# Mutating an antibody Fv against ornithine acetyltransferase

The target is ornithine acetyltransferase from Chloroflexus.

Target sequence: MSTAGSAPDELVYPNQISKEWLFDLYNNAYFEVERDSDGDVCIRQGFRIWAFPIREGEQIRFMSQFRASPAHDLADRLLYVNRVNDELHIVRAYVDRDGDIGFDGYLVVSGGVTRRNIIFATRTFIDHVRAALAKDETDVIA

Starting Fv, with each chain numbered sequentially: VH: QVQLVQSGAEVKKPGASVKVSCKAFGYDFSKRILHWVRQAPGQGLEWVGWILIYKDKTNYAQKFQGRVTMTRDTSISTAYMELSRLRSDDTAVYYCARLLQGTSAFAIWGQGTMVTVSS VL: DIQMTQSPSSVSASVGDRVTIACRASESIKDSLNWYQQRPGKAPQLLIYAADDLQSGVPSRFSGSGSGTDFTLTINSLQPEDFATYYCQQYYGTSITFGGGTKLEIK

This is the structural model for those sequences.
């Protein structure tokens, strides 16, 4: 169980960001959080959300991924992701190399961010993925 | 409220065909995927196929290829499954089912239609 | 088609027991696995989707785990209403397949 941390409004810099640090942050904020088999931080909130420290902590990448329905070919999938990108902000939707649907977003940590900013960015990403799922009118996501 | 209501029980002879209907309520039937699943008495669940309503596109389990046809009439929000050249081992409850939005899980099921095939 | 092997085929257990049901895929399905409960004469009801996500309204005594080929449904502290048949189902392939079912009976 994680213990004492910095005040939520103090700046956190890239060299403080690690998988362990993020896990403790989310655990202390009462997210349902775990480490997957690769040790990566994964939040559950009706679906999975990964939070990756990248570029040595300079950024945090949020990502969710979903199986695309075999009923829909590449053209159908591309139309869906384009609609998400056209109508929503914060989240980027894409068709990955396996033909599945991904969503990601980034928080820049360079220059400092607060713990509060990280938590808000995480919740905002989750809400926008949920909105993107709601825009799936033809069951593209299986 | 989302609901799927199926046609009534059928008794058929071997070699005949059966057409089961599934009427949808409470959602935009014209845009969604609908699945058919069957269960023989005392047996497990067996997927028959799906239809993508707005494209009239279908995919059938290999076992049923050539004997099953799935269609729809969007004007009355109704899907159909027709199974031909019936055999006694086609005796089963046939369900239509819809995915939970945003997942591949069957959260909405019709009440089932018993099809009995006997000589 | 991806084969789903479910074990055991039946389990006898008492109210309050912990029960574990296994499901094995013939090839990796990542987390594309769902669990259903079916009472006699009723349509199946969704319990768990995406291997370990609990459907809304399902009691927290139900949990799922696993990825790849090996999956588990666990019921903690069995209740009288939990005596039913349980099915796993994969949706990774172009065809959907179900496990053979596990009948959970009162001891």
């Amino acid at each position: 169980m994680s213990t004492a941390g910095s005040a939520p409004d103090e700046l956190v810099y890239p060299n403080q960001i690690s998988k362990e640090w993020l896990f403790d942050l989310y655990n202390n904020a009462y997210f349902e959080v775990e480490r997957d088999s690769d040790g990566d931080v994964c939040i559950r909130q009706g679906f999975r959300i990964w939070a990756f420290p990248i570029r040595e902590g300079e950024q945090i990448r949020f990502m969710s991924q979903f199986r695309a329905s075999p009923a829909h070919d590449l053209a159908d999938r591309l139309l869906y992701v384009n609609r998400v990108n056209d109508e929503l902000h914060i989240v980027r939707a894409y068709v990955d190399r396996d033909g599945d649907i991904g969503f990601d977003g980034y928080l820049v940590v360079s220059g400092g961010v607060t713990r509060r900013n990280i938590i808000f960015a995480t919740r905002t990403f989750i809400d926008h993925v949920r909105a993107a799922l709601a825009k799936d009118e033809t069951d593209v996501i299986a | 409220q989302v609901q799927l209501v199926q046609s009534g029980a059928e008794v058929k002879k071997p070699g005949a065909s059966v057409k089961v209907s599934c009427k949808a309520f409470g959602y935009d039937f014209s845009k969604r995927i609908l699945h058919w699943v069957r269960q023989a008495p005392g047996q497990g669940l067996e997927w028959v196929g799906w239809i993508l309503i707005y494209k009239d596109k279908t995919n059938y389990a290999q076992k049923f290829q050539g004997r099953v046809t799935m269609t729809r009439d969007t004007s009355i929000s109704t899907a159909y499954m027709e199974l031909s050249r019936l055999r006694s081992d086609d005796t089963a409850v046939y369900y239509c089912a819809r995915l939970l939005q945003g997942t591949s899980a069957f959260a909405i099921w019709g009440q089932g239609t018993m099809v009995t095939v006997s000589s | 088609d991806i084969q789903m092997t479910q074990s055991p085929s039946s389990v006898s257990a008492s109210v309050g027991d912990r029960v574990t049901i296994a499901c094995r895929a013939s090839e990796s399905i990542k987390d594309s696995l769902n669990w259903y409960q079916q009472r006699p004469g009723k349509a199946p009801q969704l319990l768990i989707y995406a291997a370990d996500d609990l459907q809304s309204g399902v009691p927290s005594r139900f949990s799922g785990s696993g990825s790849g080929t090996d999956f588990t449904l666990t019921i903690n502290s069995l209740q009288p209403e939990d005596f039913a048949t349980y099915y796993c189902q994969q949706y990774y392939g172009t065809s959907i397949t179900f496990g053979g079912g596990t009948k959970l009976e009162i001891k």

Every structure and outcome here comes from computational prediction, and none has been measured.

## 1. Heavy L52I and light D52T

According to the prediction, heavy L52I with light D52T makes the binder worse at holding the target. In CDR-H2, heavy L52 rests against target H72, whereas the isoleucine shifts to target A71. Heavy I33 and K57 both lose their contacts with that alanine.

In CDR-L2, light D52 forms salt bridges with target R44 and R48. Threonine removes an unfavorable charge near target E34, but offers only a hydrogen bond to R44. That looks like a poor trade, though either mutation could be responsible. The starting design remains the incumbent.

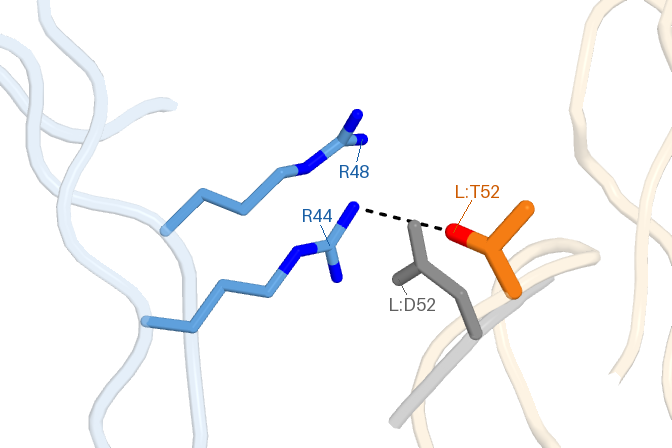
Light D52T, with the old side chain in gray, the new one in orange, and target R44 and R48 in blue. Each close-up shows one of several predicted models, with close polar atoms joined by dashes; only those that persist from model to model count as bonds in the text.

## 2. Heavy L52H and heavy R98L

Heavy L52H with heavy R98L is worth a look, because it severely impairs predicted binding. Histidine puts a polar ring where leucine meets target H72, while the CDR-H3 mutation removes a positive charge that just grazes target D139. The candidate has no reliable modelled pose, so there are no new contacts to explain the loss. Neither mutation is kept.

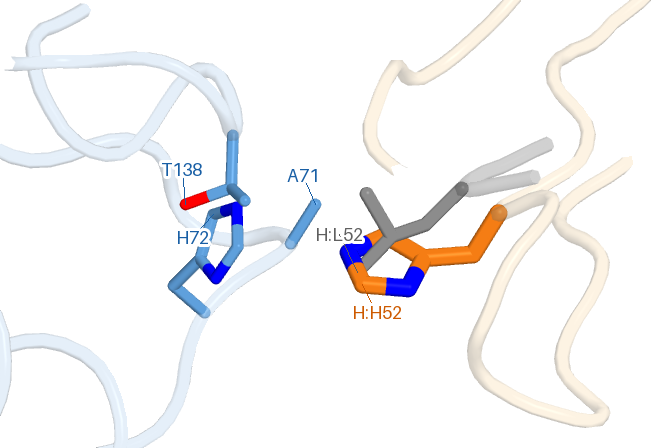
Heavy L52H beside target A71, H72 and T138.

## 3. Light S32A

With light S32A present, the binder's hold on the target is expected to stay about the same. This CDR-L1 serine only brushes target R67, and alanine makes no consistent contact. The hydroxyl apparently contributes little, and the incumbent stays.

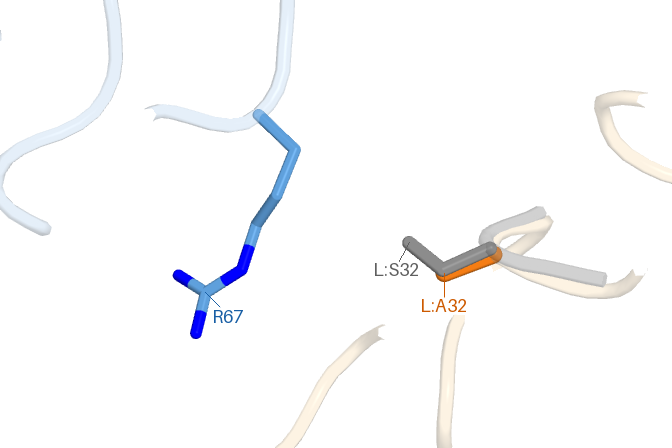
Light S32A near target R67.

## 4. Heavy L52A and heavy G102E

Put simply, heavy L52A with heavy G102E makes the modelled binder stick far less tightly. Alanine removes most of the side chain that meets target H72. Glutamate adds bulk and negative charge at a CDR-H3 glycine with no stable target contact.

An acid may be unwelcome near the target's acidic D136, E137 and D139, but the complex cannot be placed with confidence, so that remains a guess. Both mutations are dropped.

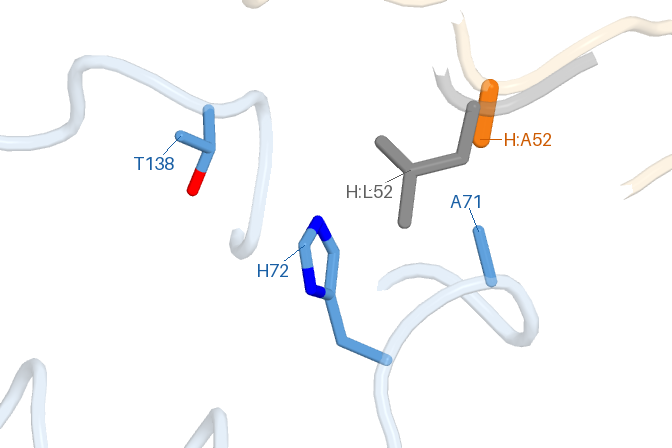
Heavy L52A with target A71, H72 and T138.

## 5. Heavy I33R and heavy L52F

Should heavy I33R and heavy L52F be made together, predicted recognition of the target deteriorates. Heavy I33, in CDR-H1, lies against target A71 and D139 and hydrogen-bonds to D139 through its backbone. Arginine keeps the A71 contact and bonds to target S69, but lets go of D139.

Heavy F52 spreads across target A71, H72 and T138, reaching more residues than leucine does. That wider contact may fail to repay the loss at D139, although the two effects are not separated. The incumbent is unchanged.

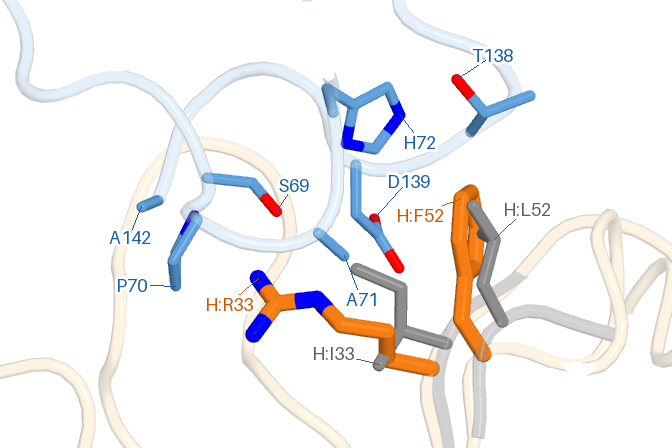
Heavy I33R and L52F among target S69, A71, H72, T138 and D139.

## 6. Light K30H

Relative to the incumbent, light K30H leaves the computed association about the same. The CDR-L1 lysine forms a salt bridge with target D98, while histidine finds no lasting partner. This bridge seems dispensable, as charge pairs can be when water competes for them. The mutation is not carried forward.

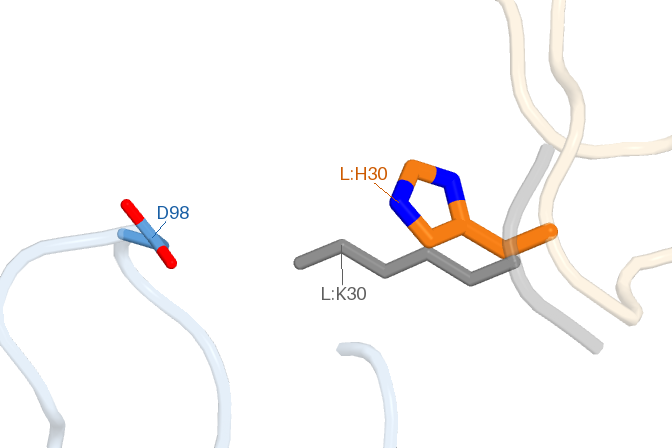
Light K30H near target D98.

## 7. Heavy Q101K and heavy G102A

The prediction is that heavy Q101K with heavy G102A makes the binder better at holding the target. In CDR-H3, heavy Q101 only skims target L133, A134 and D136. Lysine lies against L133 and D136 and forms salt bridges with target D136 and D139. Its hydrocarbon stem and charged tip suit a spot where a leucine adjoins acids.

Heavy A102 touches target F66 and makes a backbone-to-backbone hydrogen bond with target A142, where glycine has no settled contact. Light D53 also gains a salt bridge with target R48. Either mutation could supply the benefit, and both enter the new incumbent.

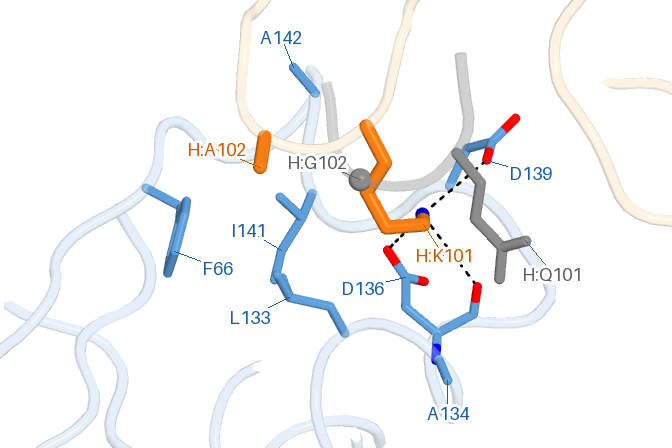
Heavy Q101K and G102A with target F66, L133, D136, D139 and A142.

## 8. Heavy I33T and heavy A102I

Heavy I33T with heavy A102I deserves a look, because it sharply impairs modelled binding. Threonine puts a smaller, polar residue at a position that holds target D139. Isoleucine puts a branched side chain where alanine fits against target F66, and might crowd the backbone bond to target A142. No trustworthy pose emerges to confirm this, and the incumbent keeps heavy I33 and A102.

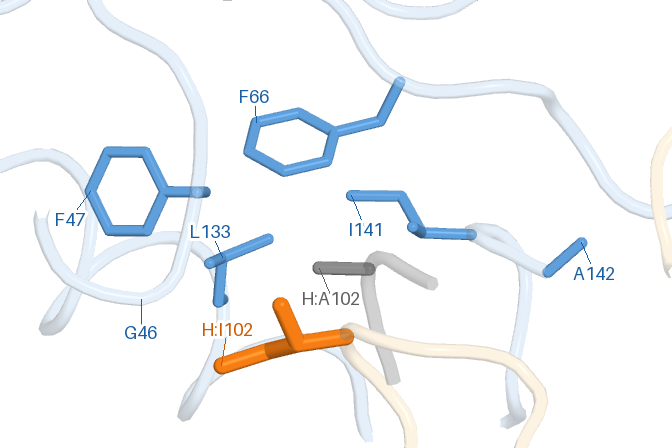
Heavy A102I among target F47, F66, L133, I141 and A142.

## 9. Heavy R32L and heavy K101H

Provided heavy R32L and heavy K101H are both present, the binder's hold is predicted to loosen. Heavy R32, in CDR-H1, hydrogen-bonds to the backbone of target D136 and E137 and pairs with the charge of D139. Leucine can do neither and scarcely reaches D139.

Histidine, shorter than lysine and mostly neutral, gives up the bridges to target D136 and D139 and only grazes target A142. Stripping positive charge from this acidic loop's partners probably outweighs the packing gained elsewhere. The candidate is set aside.

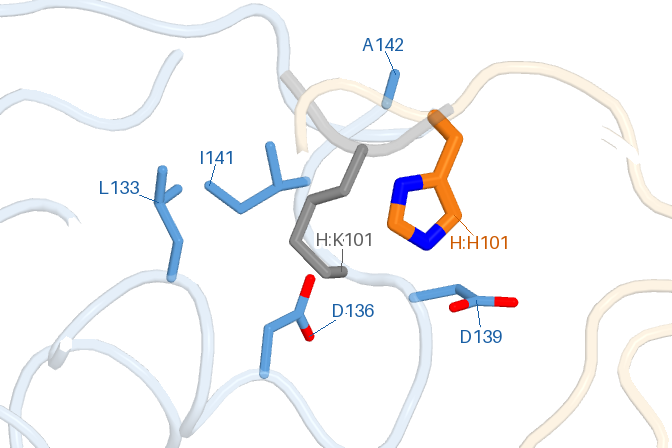
Heavy K101H with target L133, D136, D139 and A142.

## 10. Heavy R98Y

If heavy R98Y is made, computed recognition of the target deteriorates greatly. In the incumbent, heavy R98 forms a salt bridge with target D139, whereas tyrosine makes no persistent contact. Heavy R32 also stops packing against target E137, and heavy K101 loses both its contact with target L133 and its bridge to D136.

Here a single mutation accounts for the result. The arginine likely supplies charge and also helps seat its neighbors against the acidic loop. It stays in the incumbent.

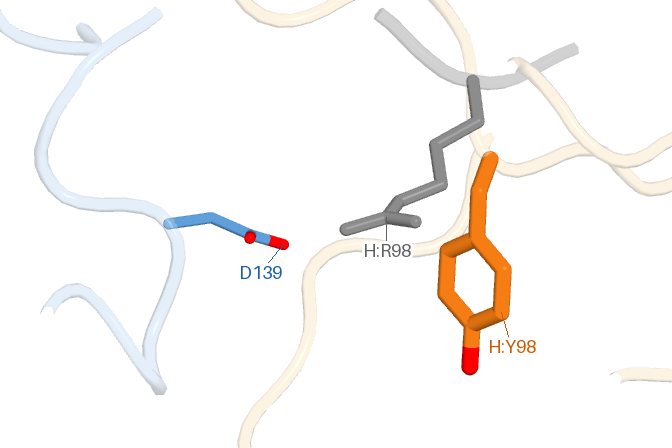
Heavy R98Y beside target D139.

## 11. Heavy K31L and heavy L52F

In short, heavy K31L with heavy L52F is expected to make this binder stick less tightly. Leucine in CDR-H1 keeps touching target E137 and adds T138, but cannot replace the lysine's salt bridge to E137. Phenylalanine keeps target H72 and also reaches T138, while heavy Y54 loses that threonine and heavy K101 loses packing against target L133 and D136.

The new contacts may simply displace useful ones. Both candidates carrying heavy L52F fare worse, though neither tests it alone. The incumbent stands.

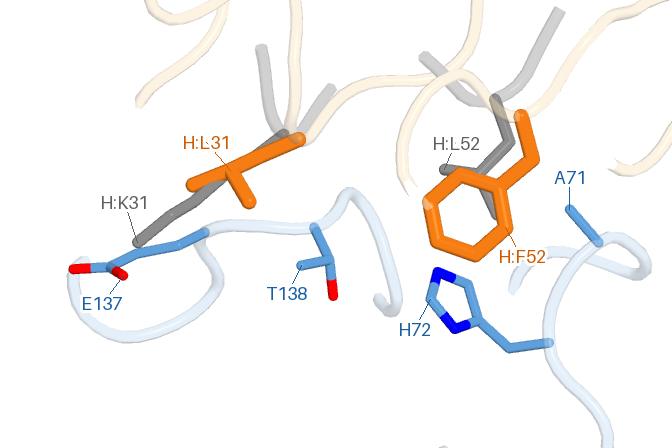
Heavy L52F and K31L with target A71, H72, E137 and T138.

## 12. Heavy A102G and light K30S

Compared with the incumbent, heavy A102G with light K30S weakens the predicted association. Glycine retains only glancing contact with target F66, I141 and A142, and loses the backbone bond to A142. The bridge from heavy R98 to target D139 disappears too.

Light S30 gives up the bridge to target D98, but candidate 6 loses that at no evident cost. Suspicion therefore falls on the glycine, whose flexibility may unsettle CDR-H3. Neither mutation is retained.

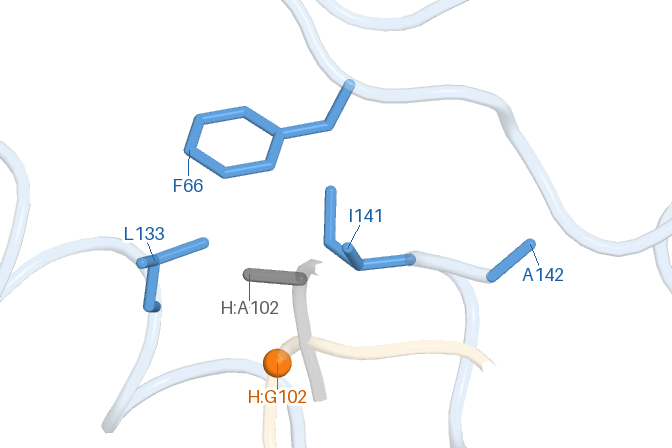
Heavy A102G near target F66, L133, I141 and A142.

## 13. Heavy D28N and light D53F

As modelled, heavy D28N with light D53F makes the binder better at holding the target. In CDR-L2, light D53 forms salt bridges with target R44 and R48. Phenylalanine instead lies across target R44, G46, F47 and R48, plausible company for a ring because arginines offer flat faces and hydrocarbon stems. Light D52 still supplies negative charge and gains a backbone hydrogen bond to R44.

Heavy position 28, in CDR-H1, has no regular target contact before or after. The ring is thus the more visible explanation, though removing an acid could help at a distance. Both mutations join the incumbent, even though heavy K101 loses contacts with target L133 and D136.

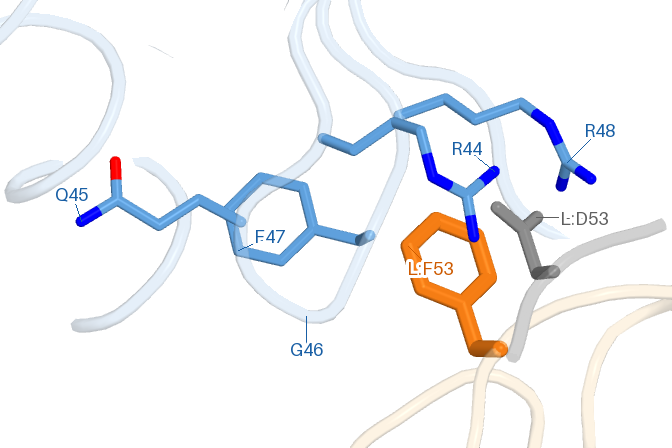
Light D53F with target R44, G46, F47 and R48.

## 14. Light S32G

Light S32G merits a look, because it improves predicted binding. Serine barely reaches target R67 and glycine has no consistent contact, so direct interactions do not explain the gain.

Elsewhere, heavy L99 now meets target A142, and heavy K101 regains target L133 and bonds to the backbone of D136. Heavy T103 lets go of L133, and light Y91 of A142. Since alanine here is neutral on the starting background, glycine's backbone freedom or missing side chain may let neighboring loops settle differently. This candidate becomes the incumbent.

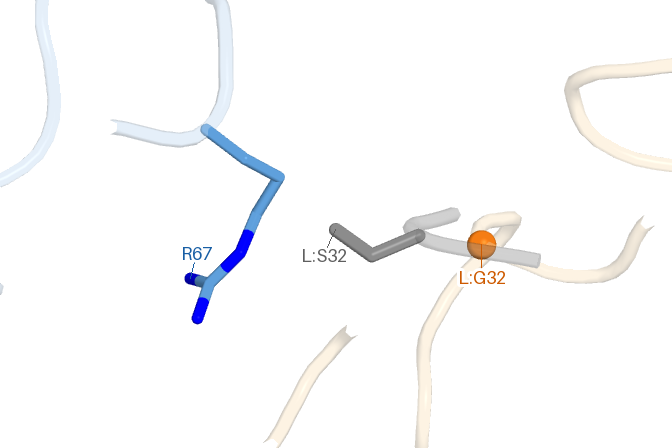
Light S32G beside target R67.

## The resulting design and the target's preferences

Candidate 14 is the best overall, with far better predicted binding than the start and a confidently modelled interface. It carries heavy D28N, Q101K and G102A, plus light S32G and D53F.

Final sequence: VH: QVQLVQSGAEVKKPGASVKVSCKAFGYNFSKRILHWVRQAPGQGLEWVGWILIYKDKTNYAQKFQGRVTMTRDTSISTAYMELSRLRSDDTAVYYCARLLKATSAFAIWGQGTMVTVSS VL: DIQMTQSPSSVSASVGDRVTIACRASESIKDGLNWYQQRPGKAPQLLIYAADFLQSGVPSRFSGSGSGTDFTLTINSLQPEDFATYYCQQYYGTSITFGGGTKLEIK

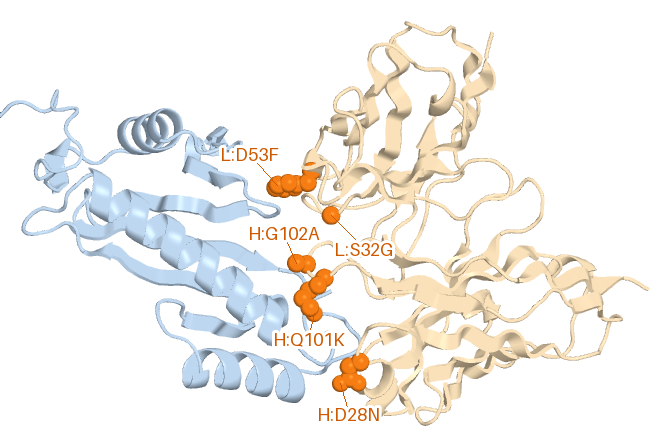
The whole final complex, with the target in pale blue, the binder in pale orange and side chains that differ from the start as orange spheres.

The predictions favor long, positive side chains around the target's acidic loop from D136 to D139, supplied by heavy K31, R32, R98 and K101. The evidence is cleanest for R98. They also favor heavy I33 against target A71 and D139, and a small alanine at heavy 102 that touches target F66 while bonding to the backbone of A142. Leucine remains the safest choice at heavy 52, beside target H72, although its replacements all come paired with other mutations.

On the light chain, the favored arrangement is an acid at 52 and an aromatic ring at 53 against target R44 to R48, with glycine at light 32. The charge at light 30 appears optional. The predictions argue against trading the heavy chain's salt bridges for hydrophobic contact and, more tentatively, against bulky or acidic residues at heavy 102.